The target was an NlpC/P60 domain-containing protein from unclassified Caudoviricetes.

Target sequence: MHWSDKYMGMEYDEDSFDCATFALTVARERGINATLPTYTLKDSKSHSLICEFKDDYAKPVEGPIDGHPVILFKDGKPSHIGVCVKIYEEWHIQHNVEKMGVIRQPMYMLESRIEGFYQWLT

Starting minibinder, 64 residues: MSEKKIRQIRMIILLAQKSEQFFEKKLEAMEKNGASEEDIEEAEKAKEKVHSVLAKAYKEVEKL

A model of the two together, with the target as the first chain:
């Protein structure tokens, strides 16, 4: 039983449980005192997460860190956030996807969409 | 993609992931208990089939 298994199948809600809220939930439940700006809960689709994210909430790192964020391109914009998950020496991305809910995919399937890896600032 | 299709893909992913977890636990137990090479190979082939189902489902998700 992996720590990320309990999140599978949680439902997406654009007002209360989007991609950013999921990533924050994971961080906090793993003991990381992470924060995000309030507007990301409702405006993440219309904003570039990268500018605000890098400045105040997370720092870029060279590779994935278990339980820490990854930024993905969506519709050509770096506007989607997932969580890096290491299972049996293989990296996965677990993320809350509109219409699909929380899913966990092998990282290699999303590699072309990866903008970068990050570590939560606390 | 239709709402019915999206729900089908979501169900496939959830069920396939539970199957994957089952085979991972089974393989761990077989290694601990010294199961035969034939039994281990059969379980690994079943796990590979689950991975194929997941790969196809994830490909459909990328269309969202």
């Amino acid at each position: 039983m992996h720590w990320s298994d309990k999140y599978m199948g949680m439902e997406y809600d654009e007002d209360s449980f989007d991609c950013a809220t999921f990533a924050l939930t994971v961080a906090r439940e793993r003991g990381i005192n992470a924060t995000l700006p309030t507007y990301t809960l409702k405006d993440s689709k219309s904003h570039s997460l990268i500018c605000e994210f890098k400045d105040d909430y997370a720092k870029p790192v060279e590779g994935p860190i278990d339980g820490h964020p990854v930024i993905l391109f969506k519709d050509g914009k770096p506007s989607h956030i997932g969580v890096c998950v290491k299972i049996y020496e293989e990296w996965h991305i677990q993320h809350n996807v509109e219409k699909m809910g929380v899913i966990r995919q092998p990282m290699y399937m999303l590699e072309s969409r990866i903008e970068g890896f990050y570590q939560w600032l606390t | 993609m239709s709402e019915k299709k999206i729900r089908q893909i979501r169900m496939i992913i959830l069920l396939a992931q539970k199957s994957e977890q089952f085979f991972e636990k089974k393989l761990e137990a077989m290694e601990k208990n010294g199961a035969s090479e034939e039994d281990i190979e059969e379980a690994e082939k079943a796990k590979e089939k689950v991975h194929s189902v997941l790969a196809k489902a994830y490909k459909e998700v990328e269309k969202l």

Every structure and binding outcome described here was predicted by computation, and none was measured.

The first candidate swapped Glu42 to Ala, which for this binder was predicted to be roughly binding-neutral. Neither side chain at this helix 2 position kept a steady contact with the target, so the swap had little to act on directly. Elsewhere, binder Glu24 lost its contact with target Tyr88 at no evident cost. The starting design remained the incumbent.

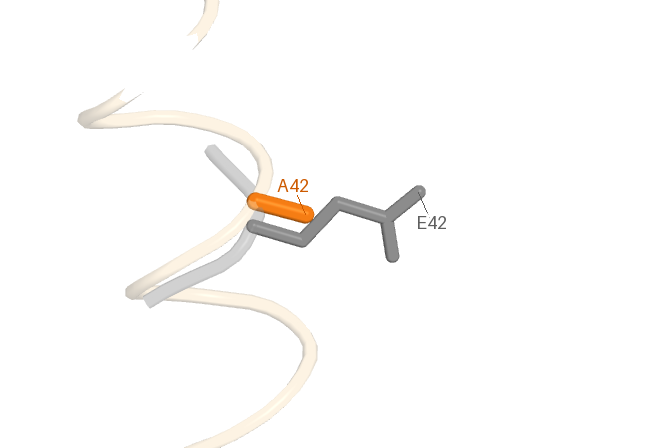
Glu42 to Ala, with the old side chain in gray and the new one in orange; target residues, blue in close-ups, are too distant to appear here. Dashes in these pictures mark polar contacts in a single prediction; some don't hold up in repeat predictions, and the text doesn't count them.

With Tyr58 to Leu, in helix 2, predicted binding improved. The tyrosine had hydrogen-bonded to the backbone of target Arg104 and rested against target Gln105, Pro106 and Met109. Leucine kept the Gln105 and Met109 contacts and made a backbone hydrogen bond to Gln105. Binder Lys59 and Glu62 now reached target Met109 and Leu110, respectively, while binder Glu24 and Glu28 let go of target Tyr88. The smaller side chain may have let helix 2 settle more snugly. Leu58 was carried forward.

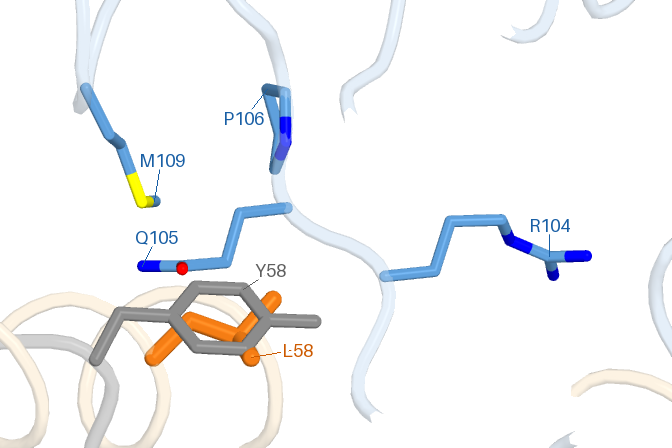
Tyr58 to Leu, beside target Arg104, Gln105, Pro106 and Met109.

The model suggested that Arg10 to Asn left affinity far lower than the incumbent's. From helix 1, the arginine had hydrogen-bonded to the backbone of target Gly9 and Met100 and lain against Met100. With asparagine, the binder could not be placed reliably. Asparagine can also donate hydrogen bonds, but it was probably too short to span both sites. Arg10 stayed.

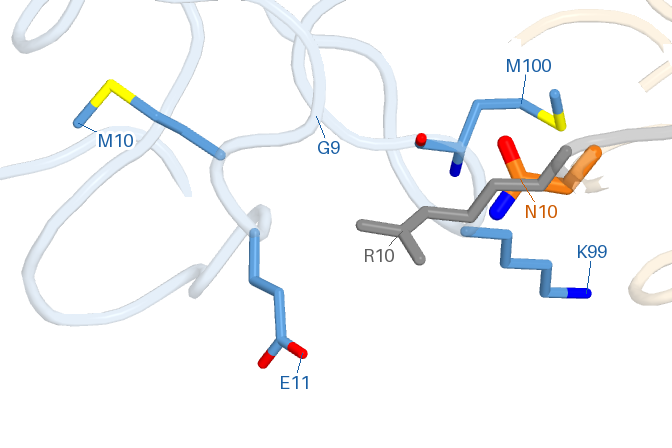
Arg10 to Asn, with target residues including Gly9, Lys99 and Met100.

The next swap modeled was Gln17 to Asp, in helix 1, and it appeared to enhance binding. Glutamine had only leaned on target Met8; aspartate kept that contact and added a salt bridge to target Arg104, a plausible source of the gain. The binder also shifted, bringing its Glu20 against target Pro106, into a hydrogen bond with target His92 and near the like charge of target Glu90. Binder Leu58 and Lys59 left target Met109, and Leu58 lost its hydrogen bond to target Gln105. This candidate became the incumbent.

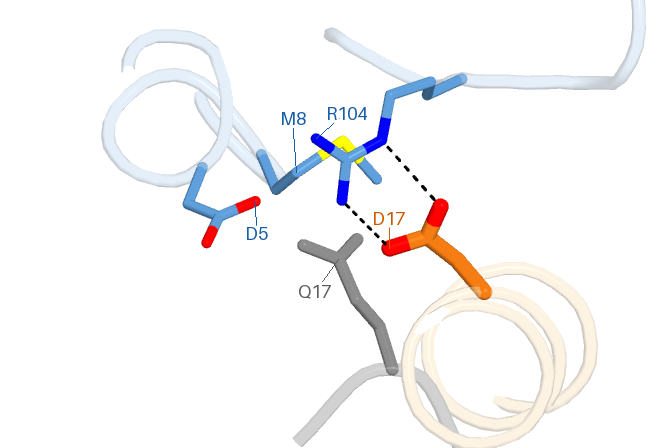
Gln17 to Asp, with target Asp5, Met8 and Arg104.

Were Ile9 swapped to Lys, the prediction ran, recognition of the target would deteriorate sharply. The isoleucine, in helix 1, had sat against target Met100, and the variant gave no trustworthy bound arrangement. A flexible, charged side chain was likely a poor substitute for a compact hydrophobic one beside methionine. The swap was dropped.

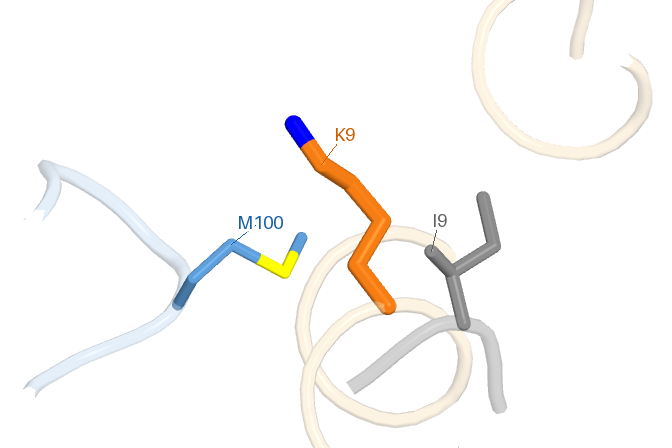
Ile9 to Lys near target Met100, with the variant overlaid on the incumbent's pose.

For the Lys25 to Trp candidate, computed affinity fell far below the incumbent's. This helix 1 lysine had touched target Tyr88. Although tryptophan can stack with tyrosine, the model found no dependable docking for the variant. The large, rigid ring may not have fitted, but there were no new contacts to confirm that. Lys25 was retained.

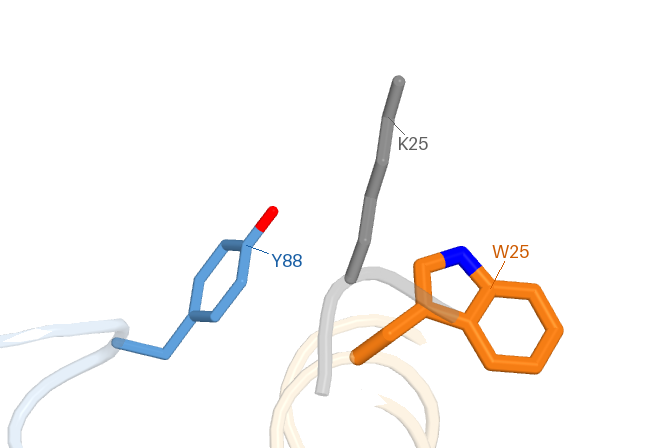
Lys25 to Trp, next to target Tyr88.

For this binder, Asp17 to Ile was predicted to hinder binding severely. Aspartate had both touched target Met8 and paired with target Arg104, and without it the binder's placement became uncertain. Isoleucine might suit a methionine neighbor, but it offers nothing to an arginine's charge, which pointed to the salt bridge as the more valuable interaction. The incumbent stood.

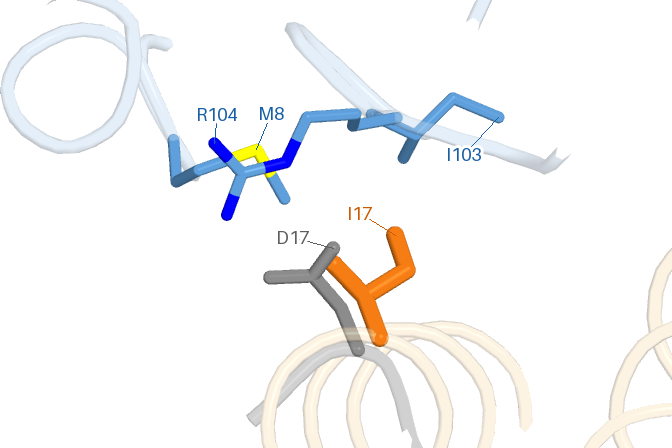
Asp17 to Ile, laid onto the incumbent's pose beside target Met8, Ile103 and Arg104.

With Leu14 to Phe, modeled binding weakened greatly. In the incumbent, this helix 1 leucine lay against target Gly9, whereas the variant had no well-defined position on the target. Because glycine has no side chain, the contact was with the target's backbone, which may have left too little room for an aromatic ring. Leu14 stayed.

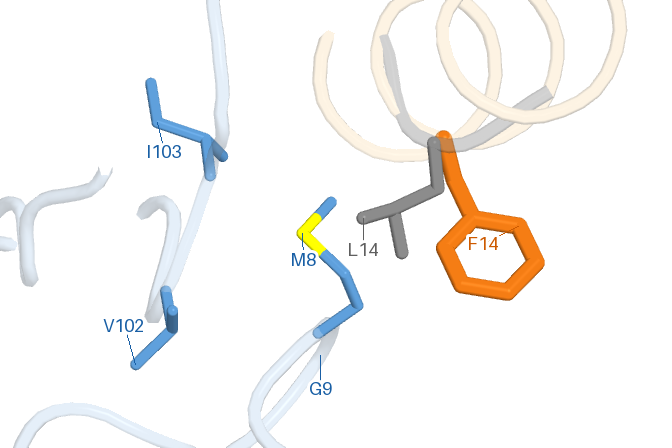
Leu14 to Phe, among target Met8, Gly9, Val102 and Ile103.

According to the model, Gln21 to Glu left affinity much lower than before. The glutamine, a turn along helix 1 from Asp17, had rested on target Arg104. An acid there could in principle have paired with that arginine, yet no credible complex emerged. The old contact did not explain this, though more negative charge beside binder Asp17, Glu20 and Glu24 may have been unfavorable. The candidate was set aside.

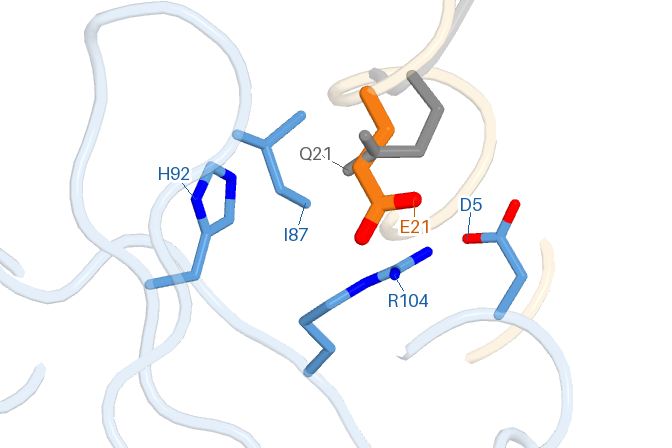
Gln21 to Glu, superimposed on the incumbent's pose with target Asp5, Ile87, His92 and Arg104.

Ile6 to Val was modeled next, and it appeared to impair binding. Near the start of helix 1, isoleucine had contacted target Lys99, while valine contacted target Met100 instead. Both are branched and hydrophobic, but valine is one carbon smaller and probably covered this target loop less fully. Ile6 was kept.

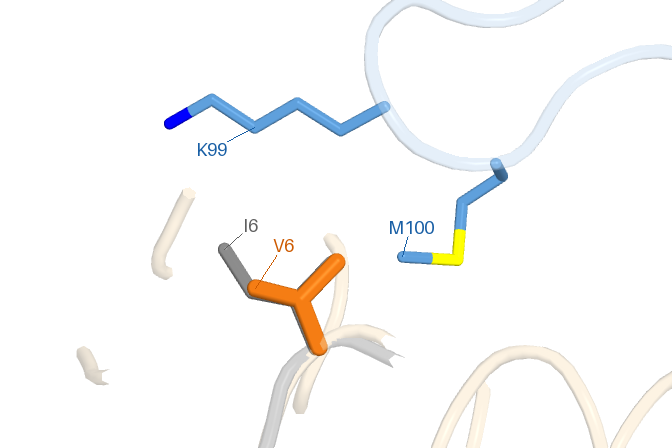
Ile6 to Val, beside target Lys99 and Met100.

If Leu64 were swapped to Thr, recognition of the target was expected to deteriorate badly. The leucine, at the binder's C-terminal tip, had touched target Lys99; threonine found no lasting partner. The binder shifted, its Ile13 meeting target Gln105 and its Ala16 meeting target Pro106 and Met109. Meanwhile binder Arg10 and Leu14 lost their hold on target Gly9, and binder Asp17 left target Met8. The hydrophobic tip may therefore have helped keep the whole binder in register. The incumbent was unchanged.

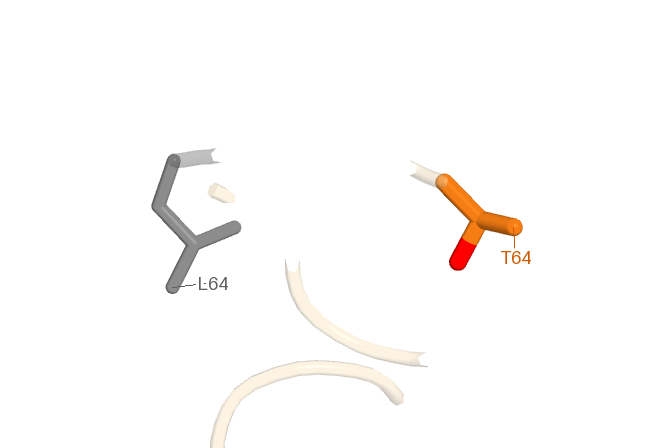
Leu64 to Thr, with the old binder laid onto the new pose and no target residue near enough to draw.

For the Asp17 to Glu candidate, predicted affinity dropped steeply relative to the incumbent. The charge was conserved, but where aspartate had engaged target Met8 and Arg104, glutamate yielded no reliable binding mode. Its extra methylene presumably put the carboxylate in a less useful place, suggesting that length mattered here as well as charge. Asp17 remained.

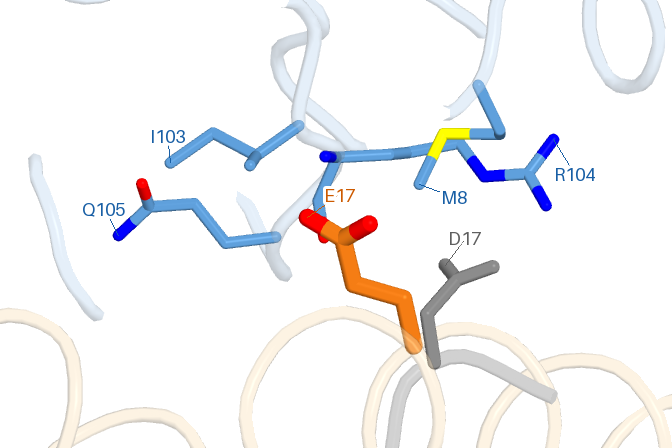
Asp17 to Glu, overlaid on the incumbent's pose with target Met8, Ile103, Arg104 and Gln105.

For this binder, Glu24 to Arg was computed to help binding. The helix 1 glutamate had touched target Tyr88 and hydrogen-bonded to target His92, but it sat close to the negative charge of target Glu90. Arginine gave up the hydrogen bond, kept Tyr88 and formed a salt bridge with Glu90, likely turning repulsion into attraction. Binder Glu20 also disengaged from target Glu90, His92 and Pro106. Earlier contacts returned as well: binder Leu14 with target Met8, binder Leu58 with target Met109, and the hydrogen bond between binder Glu28 and target Tyr88. Arg24 joined the incumbent.

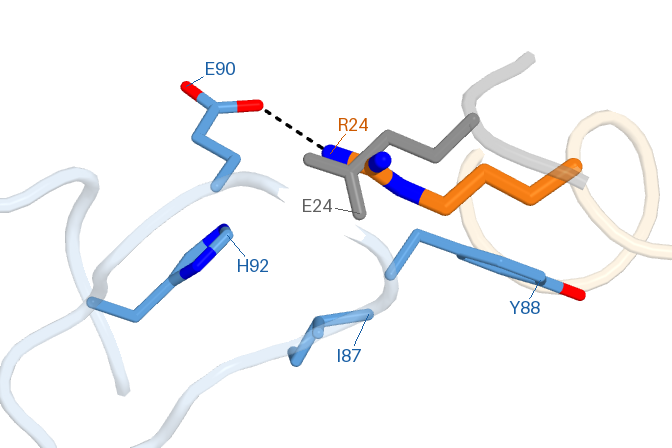
Glu24 to Arg, with target Ile87, Tyr88, Glu90 and His92.

With Leu58 to Asn, predicted binding weakened. Leucine had lain against target Gln105 and Met109; asparagine stayed on Gln105 and hydrogen-bonded to it, but lost Met109. Binder Lys47 gained a salt bridge to target Glu90, and binder Glu20 returned to target His92 and the like-charged Glu90. Binder Ile6, Leu14 and Glu28 lost interactions with target Met100, Met8 and Tyr88, respectively. The new polar contacts apparently did not repay the lost hydrophobic ones, and Leu58 stayed.

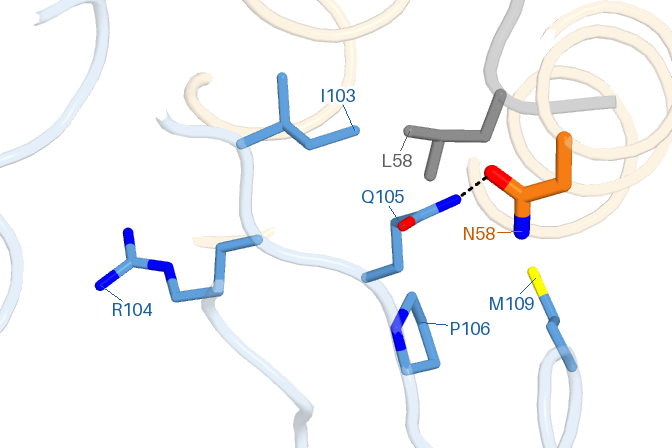
Leu58 to Asn, with target Ile103 through Pro106 and Met109.

The model suggested that Phe22 to His left affinity about where it was. Neither ring at this helix 1 position engaged the target consistently, and no contacts changed elsewhere. That probably explained why a more polar side chain was tolerated. The swap was not carried forward.

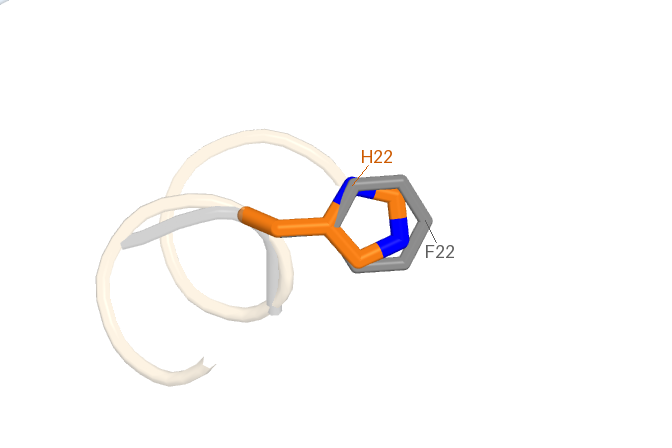
Phe22 to His, with no target residue close enough to show.

When Asp17 to Gly was modeled, it appeared to impair binding heavily. Glycine kept neither the contact with target Met8 nor the salt bridge to target Arg104. Binder Gln21 also left Arg104, while binder Arg24 lost its bridge to target Glu90 and ended up near the positive charge of Arg104. Aspartate thus seemed to organize a wider network of charges, although glycine may also have loosened the helix. The incumbent held.

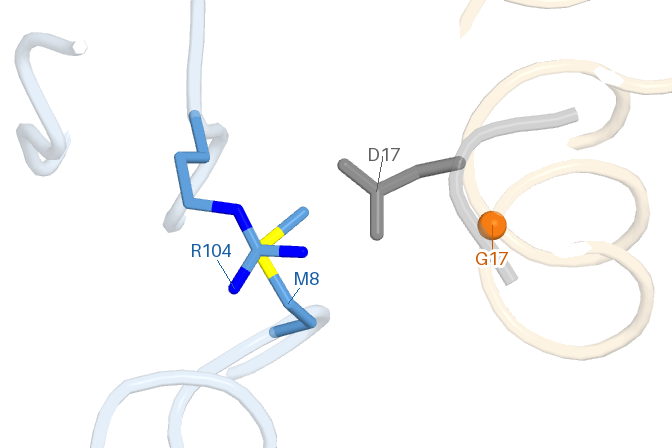
Asp17 to Gly, beside target Met8 and Arg104.

Were Leu58 swapped to Ile, recognition of the target was predicted to deteriorate. Isoleucine kept target Gln105 but, like asparagine, lost target Met109, which binder Leu54 picked up. Binder Leu14, Glu28 and Val61 lost interactions with target Met8, Tyr88 and Ile103, respectively, and binder Glu20 approached target Glu90. Since isoleucine matches leucine in size, and tyrosine had also reached Met109, leucine's advantage probably lay in its shape more than in hydrophobicity or that contact alone. Leu58 was retained.

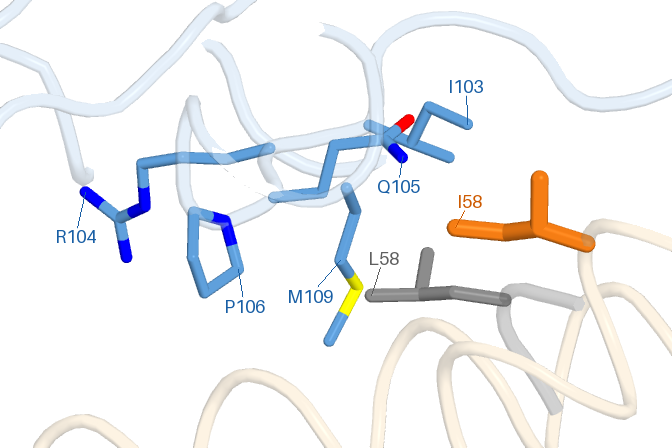
Leu58 to Ile, with target residues including Gln105, Pro106 and Met109.

For the Ala55 to Val candidate, computed affinity rose above the incumbent's. Both side chains touched target Met109 from helix 2, and valine's extra methyl groups may have covered more of it. The contacts alone did not account for the gain, since binder His51 lost a hydrogen bond to target Tyr108 and binder Val61 came away from target Ile103. Val55 was carried forward.

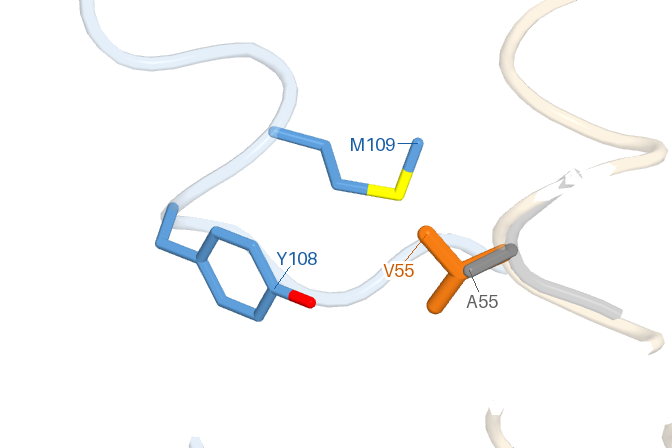
Ala55 to Val, next to target Tyr108 and Met109.

For this binder, Glu28 to Ile was predicted to be about binding-neutral. The helix 1 glutamate had both rested on target Tyr88 and hydrogen-bonded to it, whereas isoleucine only rested on it. Either the hydrogen bond was worth little or nonpolar contact made up for it. The incumbent kept Glu28.

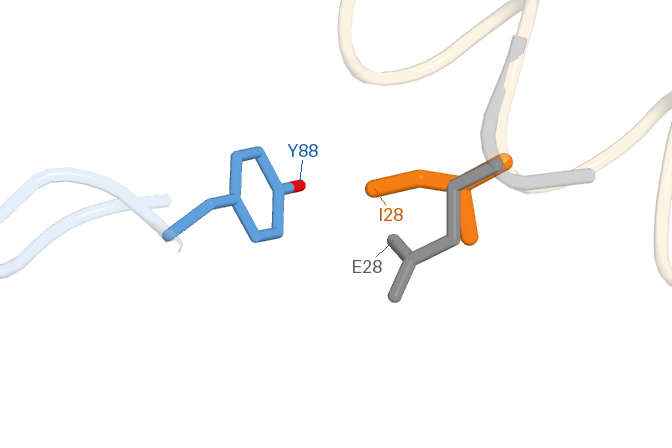
Glu28 to Ile, beside target Tyr88.

The best design overall combined Gln17 to Asp, Glu24 to Arg, Ala55 to Val and Tyr58 to Leu. It was predicted to bind far better than the starting design, and its interface was modeled with confidence.

Final sequence: MSEKKIRQIRMIILLADKSEQFFRKKLEAMEKNGASEEDIEEAEKAKEKVHSVLVKALKEVEKL

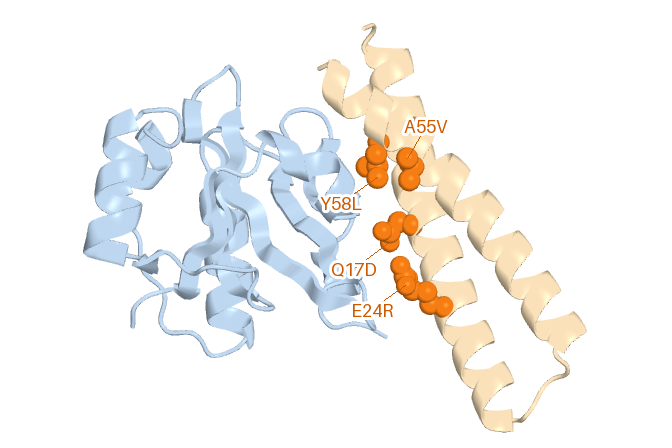
The whole final complex, with the target in pale blue, the binder in pale orange and the side chains that differ from the start as orange spheres.

Against this target, the predictions favored precisely placed complementary charges on helix 1. Binder position 17 did best with a short acid facing target Arg104, as aspartate outperformed glutamine, isoleucine, glutamate and glycine. Position 24 did better with arginine than with an acid opposite target Glu90, and position 21 with neutral glutamine than with glutamate. At position 10, the long arginine that reached the backbone of target Gly9 and Met100 was strongly preferred to asparagine.

Around those polar anchors, the predictions favored closely fitted aliphatic side chains: binder Ile6, Ile9 and Leu64 at the target's Lys99 and Met100, binder Leu14 at its Met8 and Gly9, binder Val55 at its Met109, and binder Leu58 across its Gln105 and Met109. Binder Ile13 and Val61 also lay in the interface but were never varied, while positions 22, 28 and 42 each tolerated the one swap tried. The predictions argued against large aromatic rings at binder positions 14 and 25, a shorter side chain at 6, and charged or polar replacements for the hydrophobic residues at 9, 58 and 64.